# Editing a minibinder against a YdhG-like protein

The surface this binder covers combines beta strands carrying aromatic side chains with a scattering of charged residues, many of them positive. It belongs to a YdhG-like domain-containing protein from an unclassified Chloroflexota bacterium. The 73-residue minibinder meets it mainly through its second and third helices.

Target: MDPIPPEALLAEYPGPMRDIGEWLRGVVRRAIPTAIERVRPGWRLIGYDLPVGRRRTVYFAMIWAEPAHVHLGFEQGVLMDDPGGLLEGRGITKQVRWVNLAPNAMVEEDDLAGLLHEAARVASMSRSERVALAMSREDLGTG

Starting binder: GVEELLARSARRVEVNKKKPELSPAEMSVTADLIMQLRDALEDYEDDEDIVAAARALLEHLYGFRQGYIRANG

The structures, and every verdict on how an edit affects binding, are computed rather than measured. Each candidate is built on and compared with the baseline, the best design so far. Edits carry forward only when a candidate becomes the new baseline.

## E42L and R70L

Binder Glu42 forms salt bridges with target Arg56 and Arg130. Binder Arg70 pairs with target Glu66 and hydrogen-bonds to nearby backbone. Can leucines take their places?

Prediction: Binding is expected to suffer, and no reliable pose emerges. Leucine cannot make those polar contacts, so either edit could be responsible.

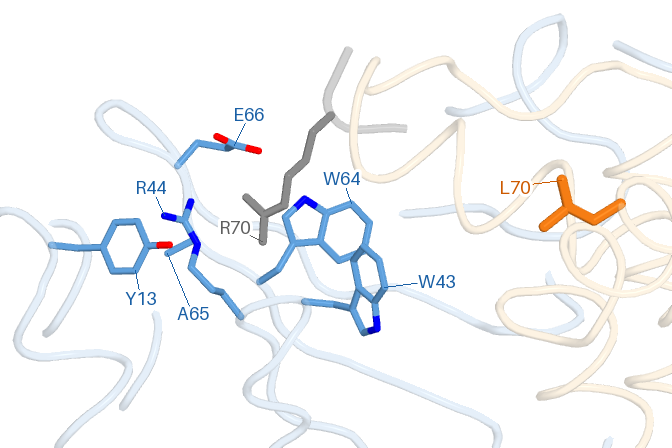
R70L overlaid on the baseline pose, with the old side chain gray, the new one orange, and target residues including Trp43 and Glu66 blue. These views use one predicted model apiece and draw its polar contacts as dashes; only those that persist from model to model count as bonds in the text.

## H60N and Q66M

On binder helix 3, His60 has no steady partner, while Gln66 rests against target Trp43 and Leu45. What do asparagine and methionine change?

Prediction: Predicted binding is essentially unchanged. Met66 touches target Leu45 and Trp64, and binder Phe64 reaches target Trp43, but hydrogen bonds lost elsewhere may offset this packing.

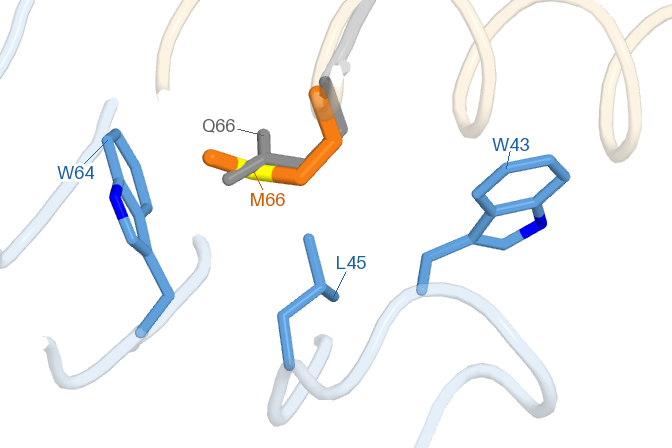
Q66M beside target Trp43, Leu45 and Trp64.

## S28A and Q66M

Binder Ser28, on helix 2, hydrogen-bonds to target Lys94. What if it becomes alanine alongside the same methionine edit?

Prediction: This candidate is predicted to bind worse, and its placement is uncertain. Since Q66M is tolerated in the previous pairing, the missing serine hydroxyl is the likelier cause.

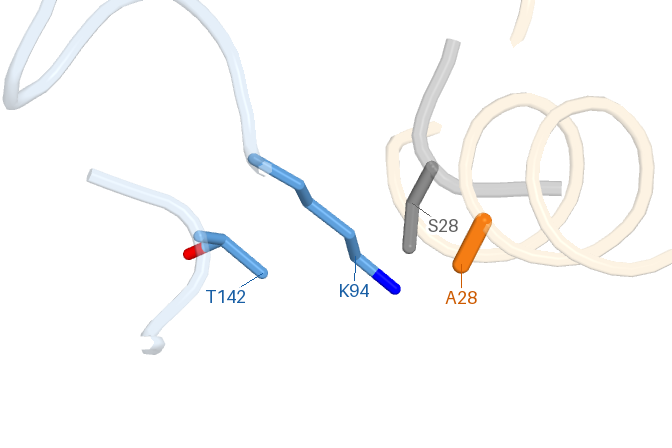
S28A overlaid on the baseline pose near target Lys94.

## Y62R

Binder Tyr62, on helix 3, lies against target Tyr59 and Glu75, hydrogen-bonding to the latter. Does arginine suit this spot?

Prediction: Predicted affinity decreases, with no dependable pose. Despite the nearby acid, the site seems to prefer a nonpolar surface to a positive charge.

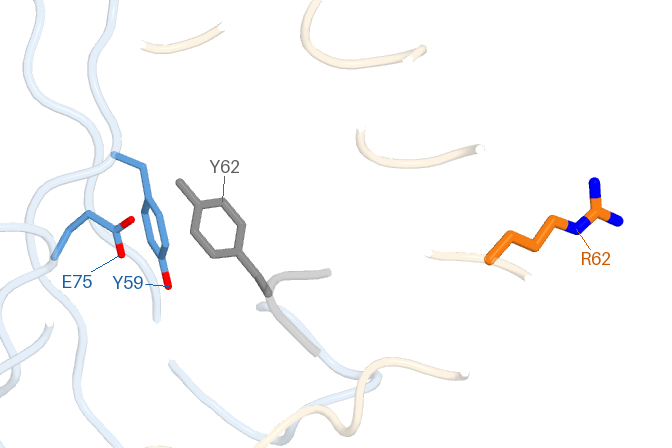
Y62R overlaid on the baseline pose, with target Tyr59 and Glu75.

## Y62V and G73W

What if that tyrosine becomes valine, while the binder's terminal Gly73, which grazes target Ile92 and Trp98, becomes tryptophan?

Prediction: The modelled interaction gets weaker and the pose is unresolved. Valine may be too short or tryptophan too bulky; their effects cannot be separated.

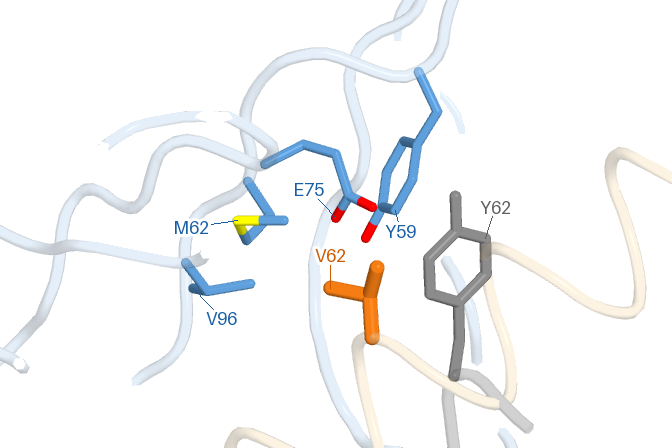
Y62V overlaid on the baseline pose near target Tyr59, Met62 and Glu75.

## E45D and I69V

Binder loop residue Glu45 pairs with target Arg55, and binder Ile69 nestles among target Trp64, Thr93 and Trp98. What does trimming a carbon from each do?

Prediction: The pair is expected to hurt. There is no trustworthy pose to inspect, but shorter side chains may fail to reach their partners.

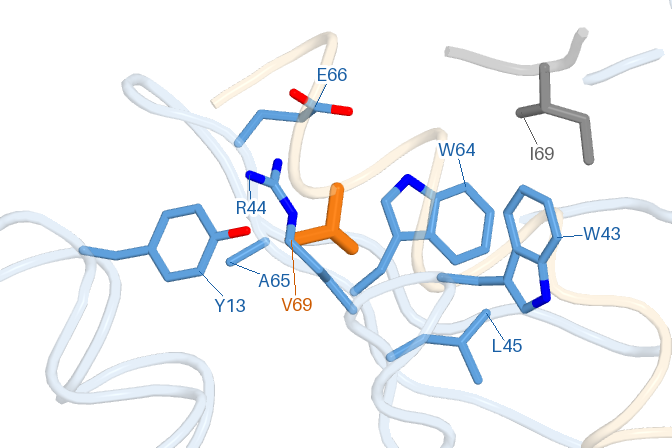
I69V overlaid on the baseline pose, with target Trp43, Leu45 and Trp64.

## S28E and A31E

Binder Ser28 and Ala31, about a helical turn apart, both touch target Lys94. How do glutamates fare here?

Prediction: Predicted binding is greatly improved, making this the new baseline. Glu28 forms a salt bridge with target Lys94, while Glu31 lies against target Thr93 and Lys94 and hydrogen-bonds to the lysine's backbone. Greater reach and complementary charge probably outweigh the contacts lost elsewhere, including binder Tyr62's hydrogen bond. Neither edit can be credited alone.

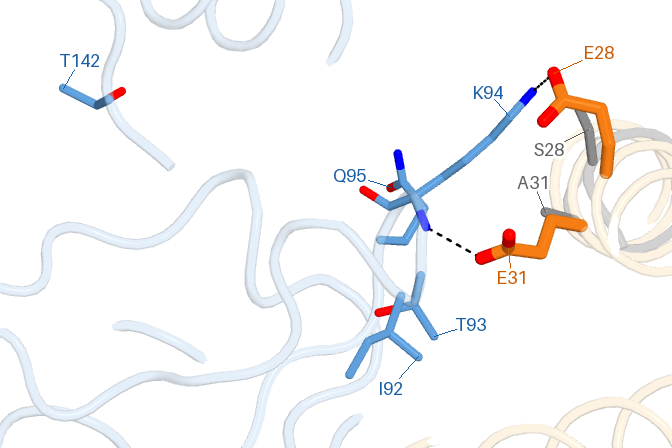
S28E and A31E beside target Thr93, Lys94 and Gln95.

## Y62L

Binder Tyr62 now leans on target Trp43, Tyr59 and Glu75 without a hydrogen bond. What happens with leucine?

Prediction: Predicted affinity increases, and Y62L joins the baseline. Leu62 keeps contact with both target rings. It plausibly fits them well while sparing the interface an unpaired hydroxyl, and it reaches farther than valine.

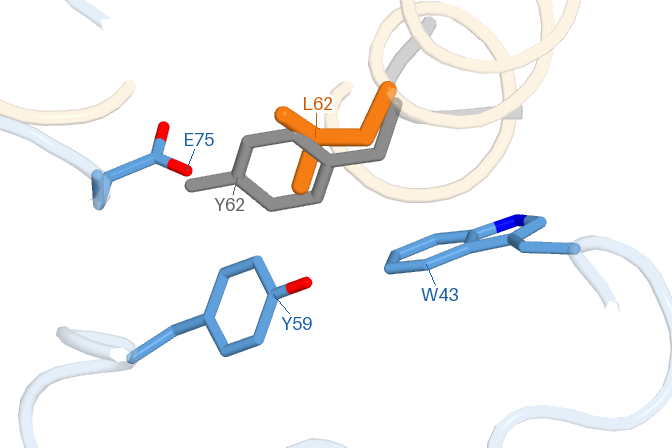
Y62L among target Trp43, Tyr59 and Glu75.

## M27E and D46P

Binder Met27, on helix 2, brushes target Thr93, while binder loop residue Asp46 pairs with target Arg55. What do glutamate and proline bring?

Prediction: The modelled interaction gets much weaker, with no reliable placement. Proline removes a charge and restricts the loop, while glutamate may be a poor fit at position 27. Either could matter.

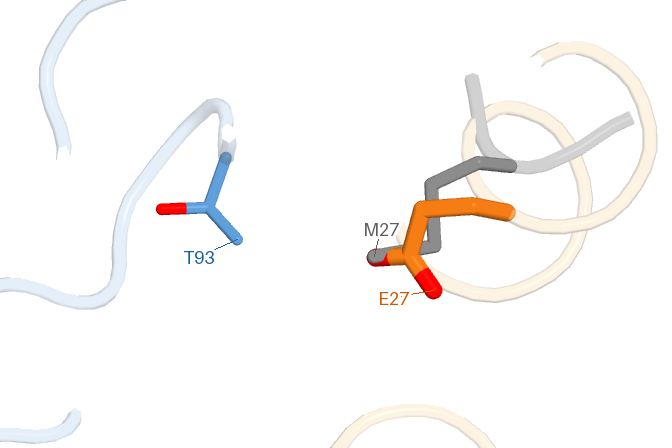
M27E near target Thr93.

## M27L and R55E

What if Met27 becomes leucine instead, and the binder's own Arg55, a helix 3 residue with no steady target contact, becomes glutamate?

Prediction: This candidate is predicted to bind better and becomes the baseline. Leu27 only skims target Ile92 and Thr93, Glu55 finds no partner, and binder Glu45 gains a salt bridge to target Arg56. Contacts at the edited positions explain little, though added negative charge may suit this arginine-rich surface.

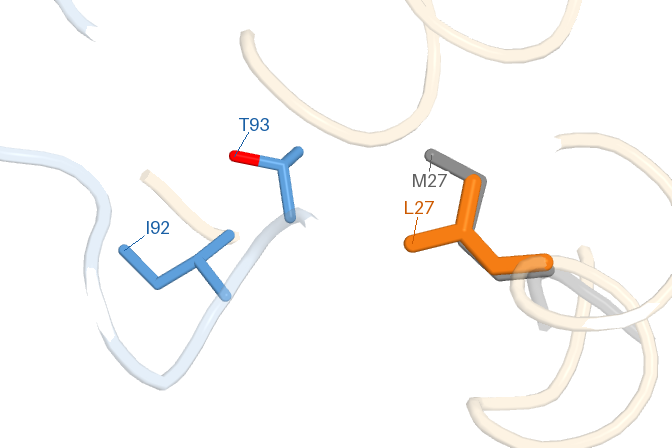
M27L near target Ile92 and Thr93.

## L62R and G73Q

Binder Leu62 sits against target Trp43 and Tyr59, and binder Gly73 lightly touches target Ile92 and Trp98. How do arginine and glutamine compare?

Prediction: Predicted binding is sharply reduced, and no clear pose forms. Arginine is the main suspect, given the earlier result for Y62R alone.

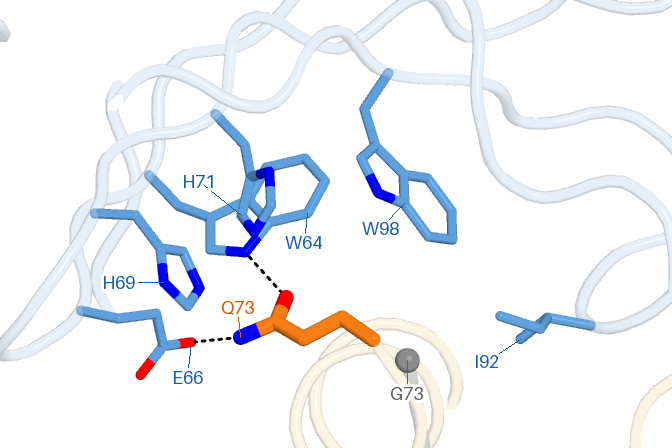
G73Q with target Trp64, Glu66, His71 and Trp98.

## G73Q

What does replacing that lightly engaged terminal glycine do on its own?

Prediction: Predicted affinity stays about level, although Gln73 hydrogen-bonds to target Trp64, Glu66 and His71. Bonds at a flexible chain end may only repay the cost of ordering it and displacing water. The result also points to L62R as the cause of the previous loss.

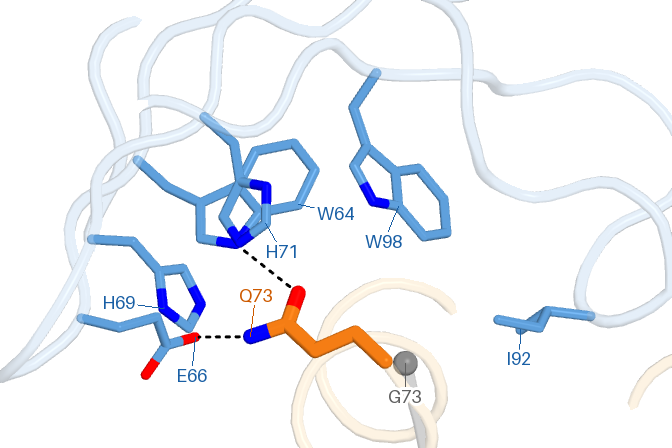
G73Q beside target Trp64, Glu66 and His71.

## E59F and L62N

Binder Glu59 forms a salt bridge with target Arg40 and, like binder Leu62, contacts target Trp43. What if position 59 turns aromatic and position 62 polar?

Prediction: The edits are expected to hurt badly. Phe59 touches target Trp43 but cannot keep the salt bridge, and Asn62 makes only glancing contacts. Losing charge pairing and nonpolar packing together probably explains the drop.

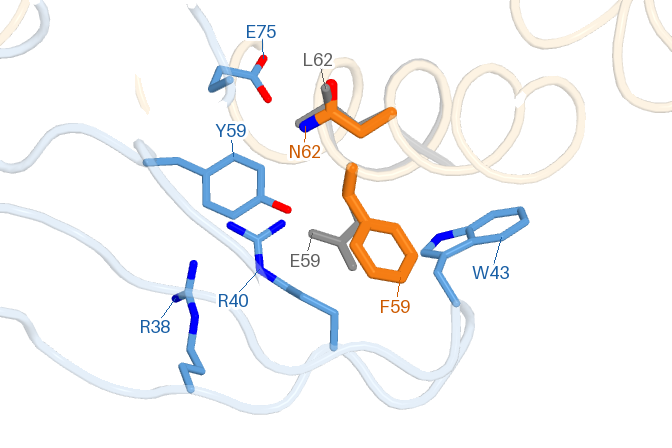
E59F and L62N with target Arg40, Trp43 and Tyr59.

## E45P and G73Q

Binder Glu45 currently pairs with target Arg56. What follows from proline there, together with the terminal glutamine?

Prediction: The modelled interaction holds roughly steady. Pro45 scarcely reaches target Arg56, and Gln73 rests on target His71. This loop salt bridge appears dispensable, at least in this combination.

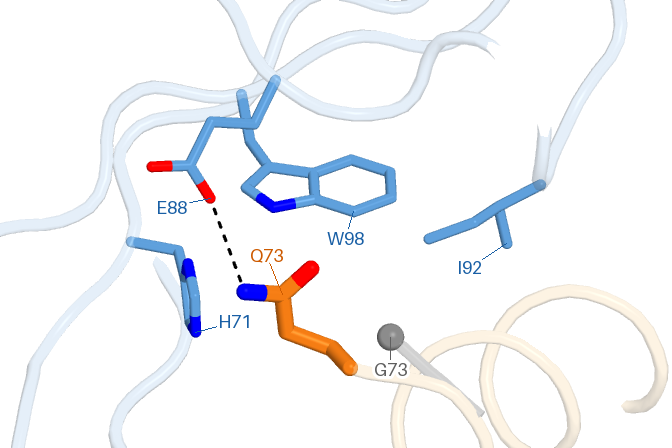
G73Q near target His71, Ile92 and Trp98.

## A52E and G73Q

Binder Ala52, on helix 3, makes no lasting target contact. Does glutamate there matter when combined with G73Q?

Prediction: Expected binding is about the same. Gln73 makes the hydrogen bonds it makes alone, and Glu52 stays unpaired. Extra negative charge is apparently not enough to ensure a gain.

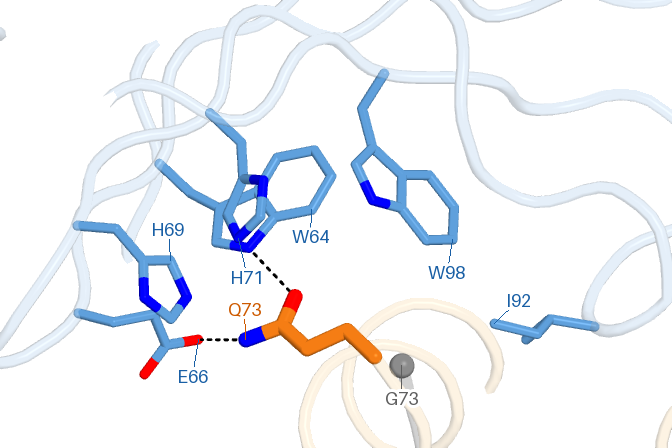
G73Q with target Trp64, Glu66 and His71.

## N72H and G73Q

Binder Asn72, at the end of helix 3, just grazes target Ile92. What about histidine there, next to the glutamine?

Prediction: There is no clear shift in predicted affinity. His72 remains peripheral, and Gln73 again hydrogen-bonds to target Trp64, Glu66 and His71. These terminal contacts seem to add little.

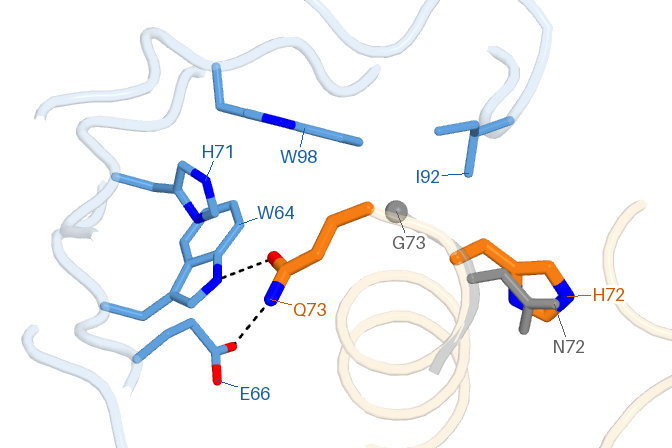
N72H and G73Q near target Trp64, Glu66, His71 and Ile92.

## E31V and Y68F

Binder Glu31 hydrogen-bonds to the backbone of target Lys94, and binder Tyr68 lies against target Ile92. How do the less polar valine and phenylalanine perform?

Prediction: The candidate is predicted to bind far worse and lacks a convincing pose. Valine's side chain cannot make that hydrogen bond, a plausible cause, though losing the tyrosine hydroxyl may contribute.

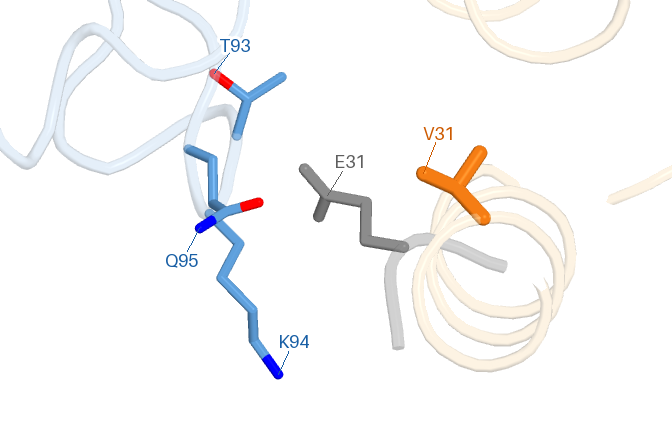
E31V overlaid on the baseline pose beside target Thr93, Lys94 and Gln95.

## R70W

Binder Arg70 pairs with target Glu66 and hydrogen-bonds to the backbone of target Trp43, Arg44 and Ala65, but sits close to Arg44's positive charge. Does tryptophan suit this neighbourhood?

Prediction: Predicted affinity decreases steeply. Trp70 contacts only target Trp43. Arginine's polar network appears to be worth much more than aromatic packing or relief from charge repulsion.

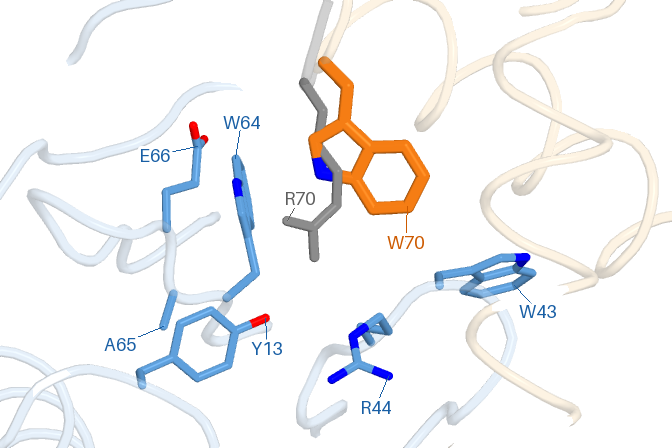
R70W among target Trp43, Arg44, Ala65 and Glu66.

## M35H and E45D

Binder Met35, on helix 2, rests against target Gln95, while binder Glu45 pairs with target Arg56. Can histidine and aspartate fill these roles?

Prediction: Predicted binding is reduced. Neither new residue holds a steady target contact, perhaps for lack of reach. Proline is tolerated at position 45 alongside G73Q, which hints at M35H, but both candidates containing E45D lose ground, so the cause remains open.

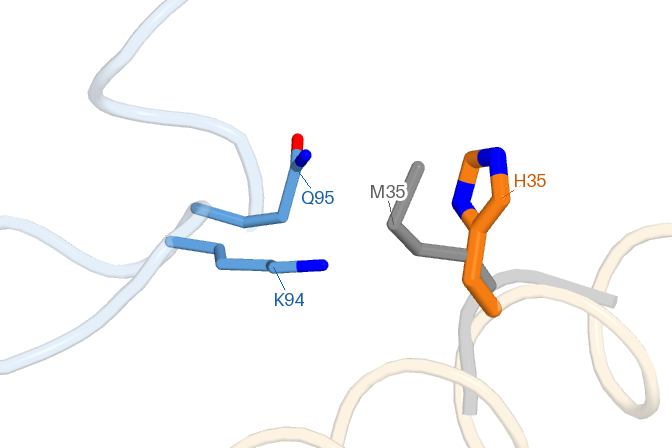
M35H near target Lys94 and Gln95.

## The resulting design: M27L, S28E, A31E, R55E and Y62L

The best design carries these five edits. It is predicted to bind far better than the starting binder, and its interface is modelled with confidence.

Final binder: GVEELLARSARRVEVNKKKPELSPAELEVTEDLIMQLRDALEDYEDDEDIVAAAEALLEHLLGFRQGYIRANG

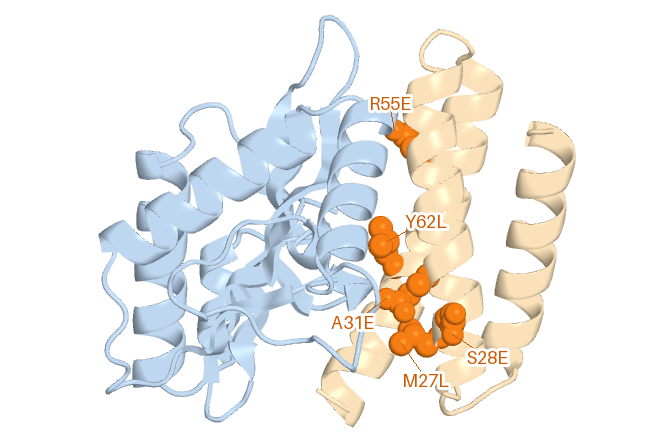
The whole final complex, with the target pale blue, the binder pale orange and the side chains that differ from the start as orange spheres.

## What this target wants from a binder

The predictions favor an acidic face on binder helix 2. The largest gain comes from introducing Glu28 and Glu31 together, which join binder Asp32 around target Lys94. Farther along, binder Asp39, Glu42 and Asp43 meet the target's Arg127 and Arg130 patch, and loop acids reach target Arg55 and Arg56. Between these clusters, binder Met35 rests on target Gln95 and binder Arg38 pairs with target Glu75.

On helix 3, the predictions favor nonpolar packing flanked by matched charges. Leucine is the best residue tried at binder position 62, against target Trp43 and Tyr59, while binder Ile69 sits against target Trp64 and Trp98. Around them, binder Glu59, Arg65 and Arg70 pair with target Arg40, Glu75 and Glu66, respectively. Arg70, which also grips the target's backbone, has the most direct support of the three.

The computed results argue against arginine at binder position 62 and hydrophobic replacements for Arg70. Paired edits also suggest caution about removing the binder's acids at positions 31, 42, 46 and 59, or shortening side chains already in contact. Extra hydrogen bonds from the binder's last residue bring no clear predicted benefit.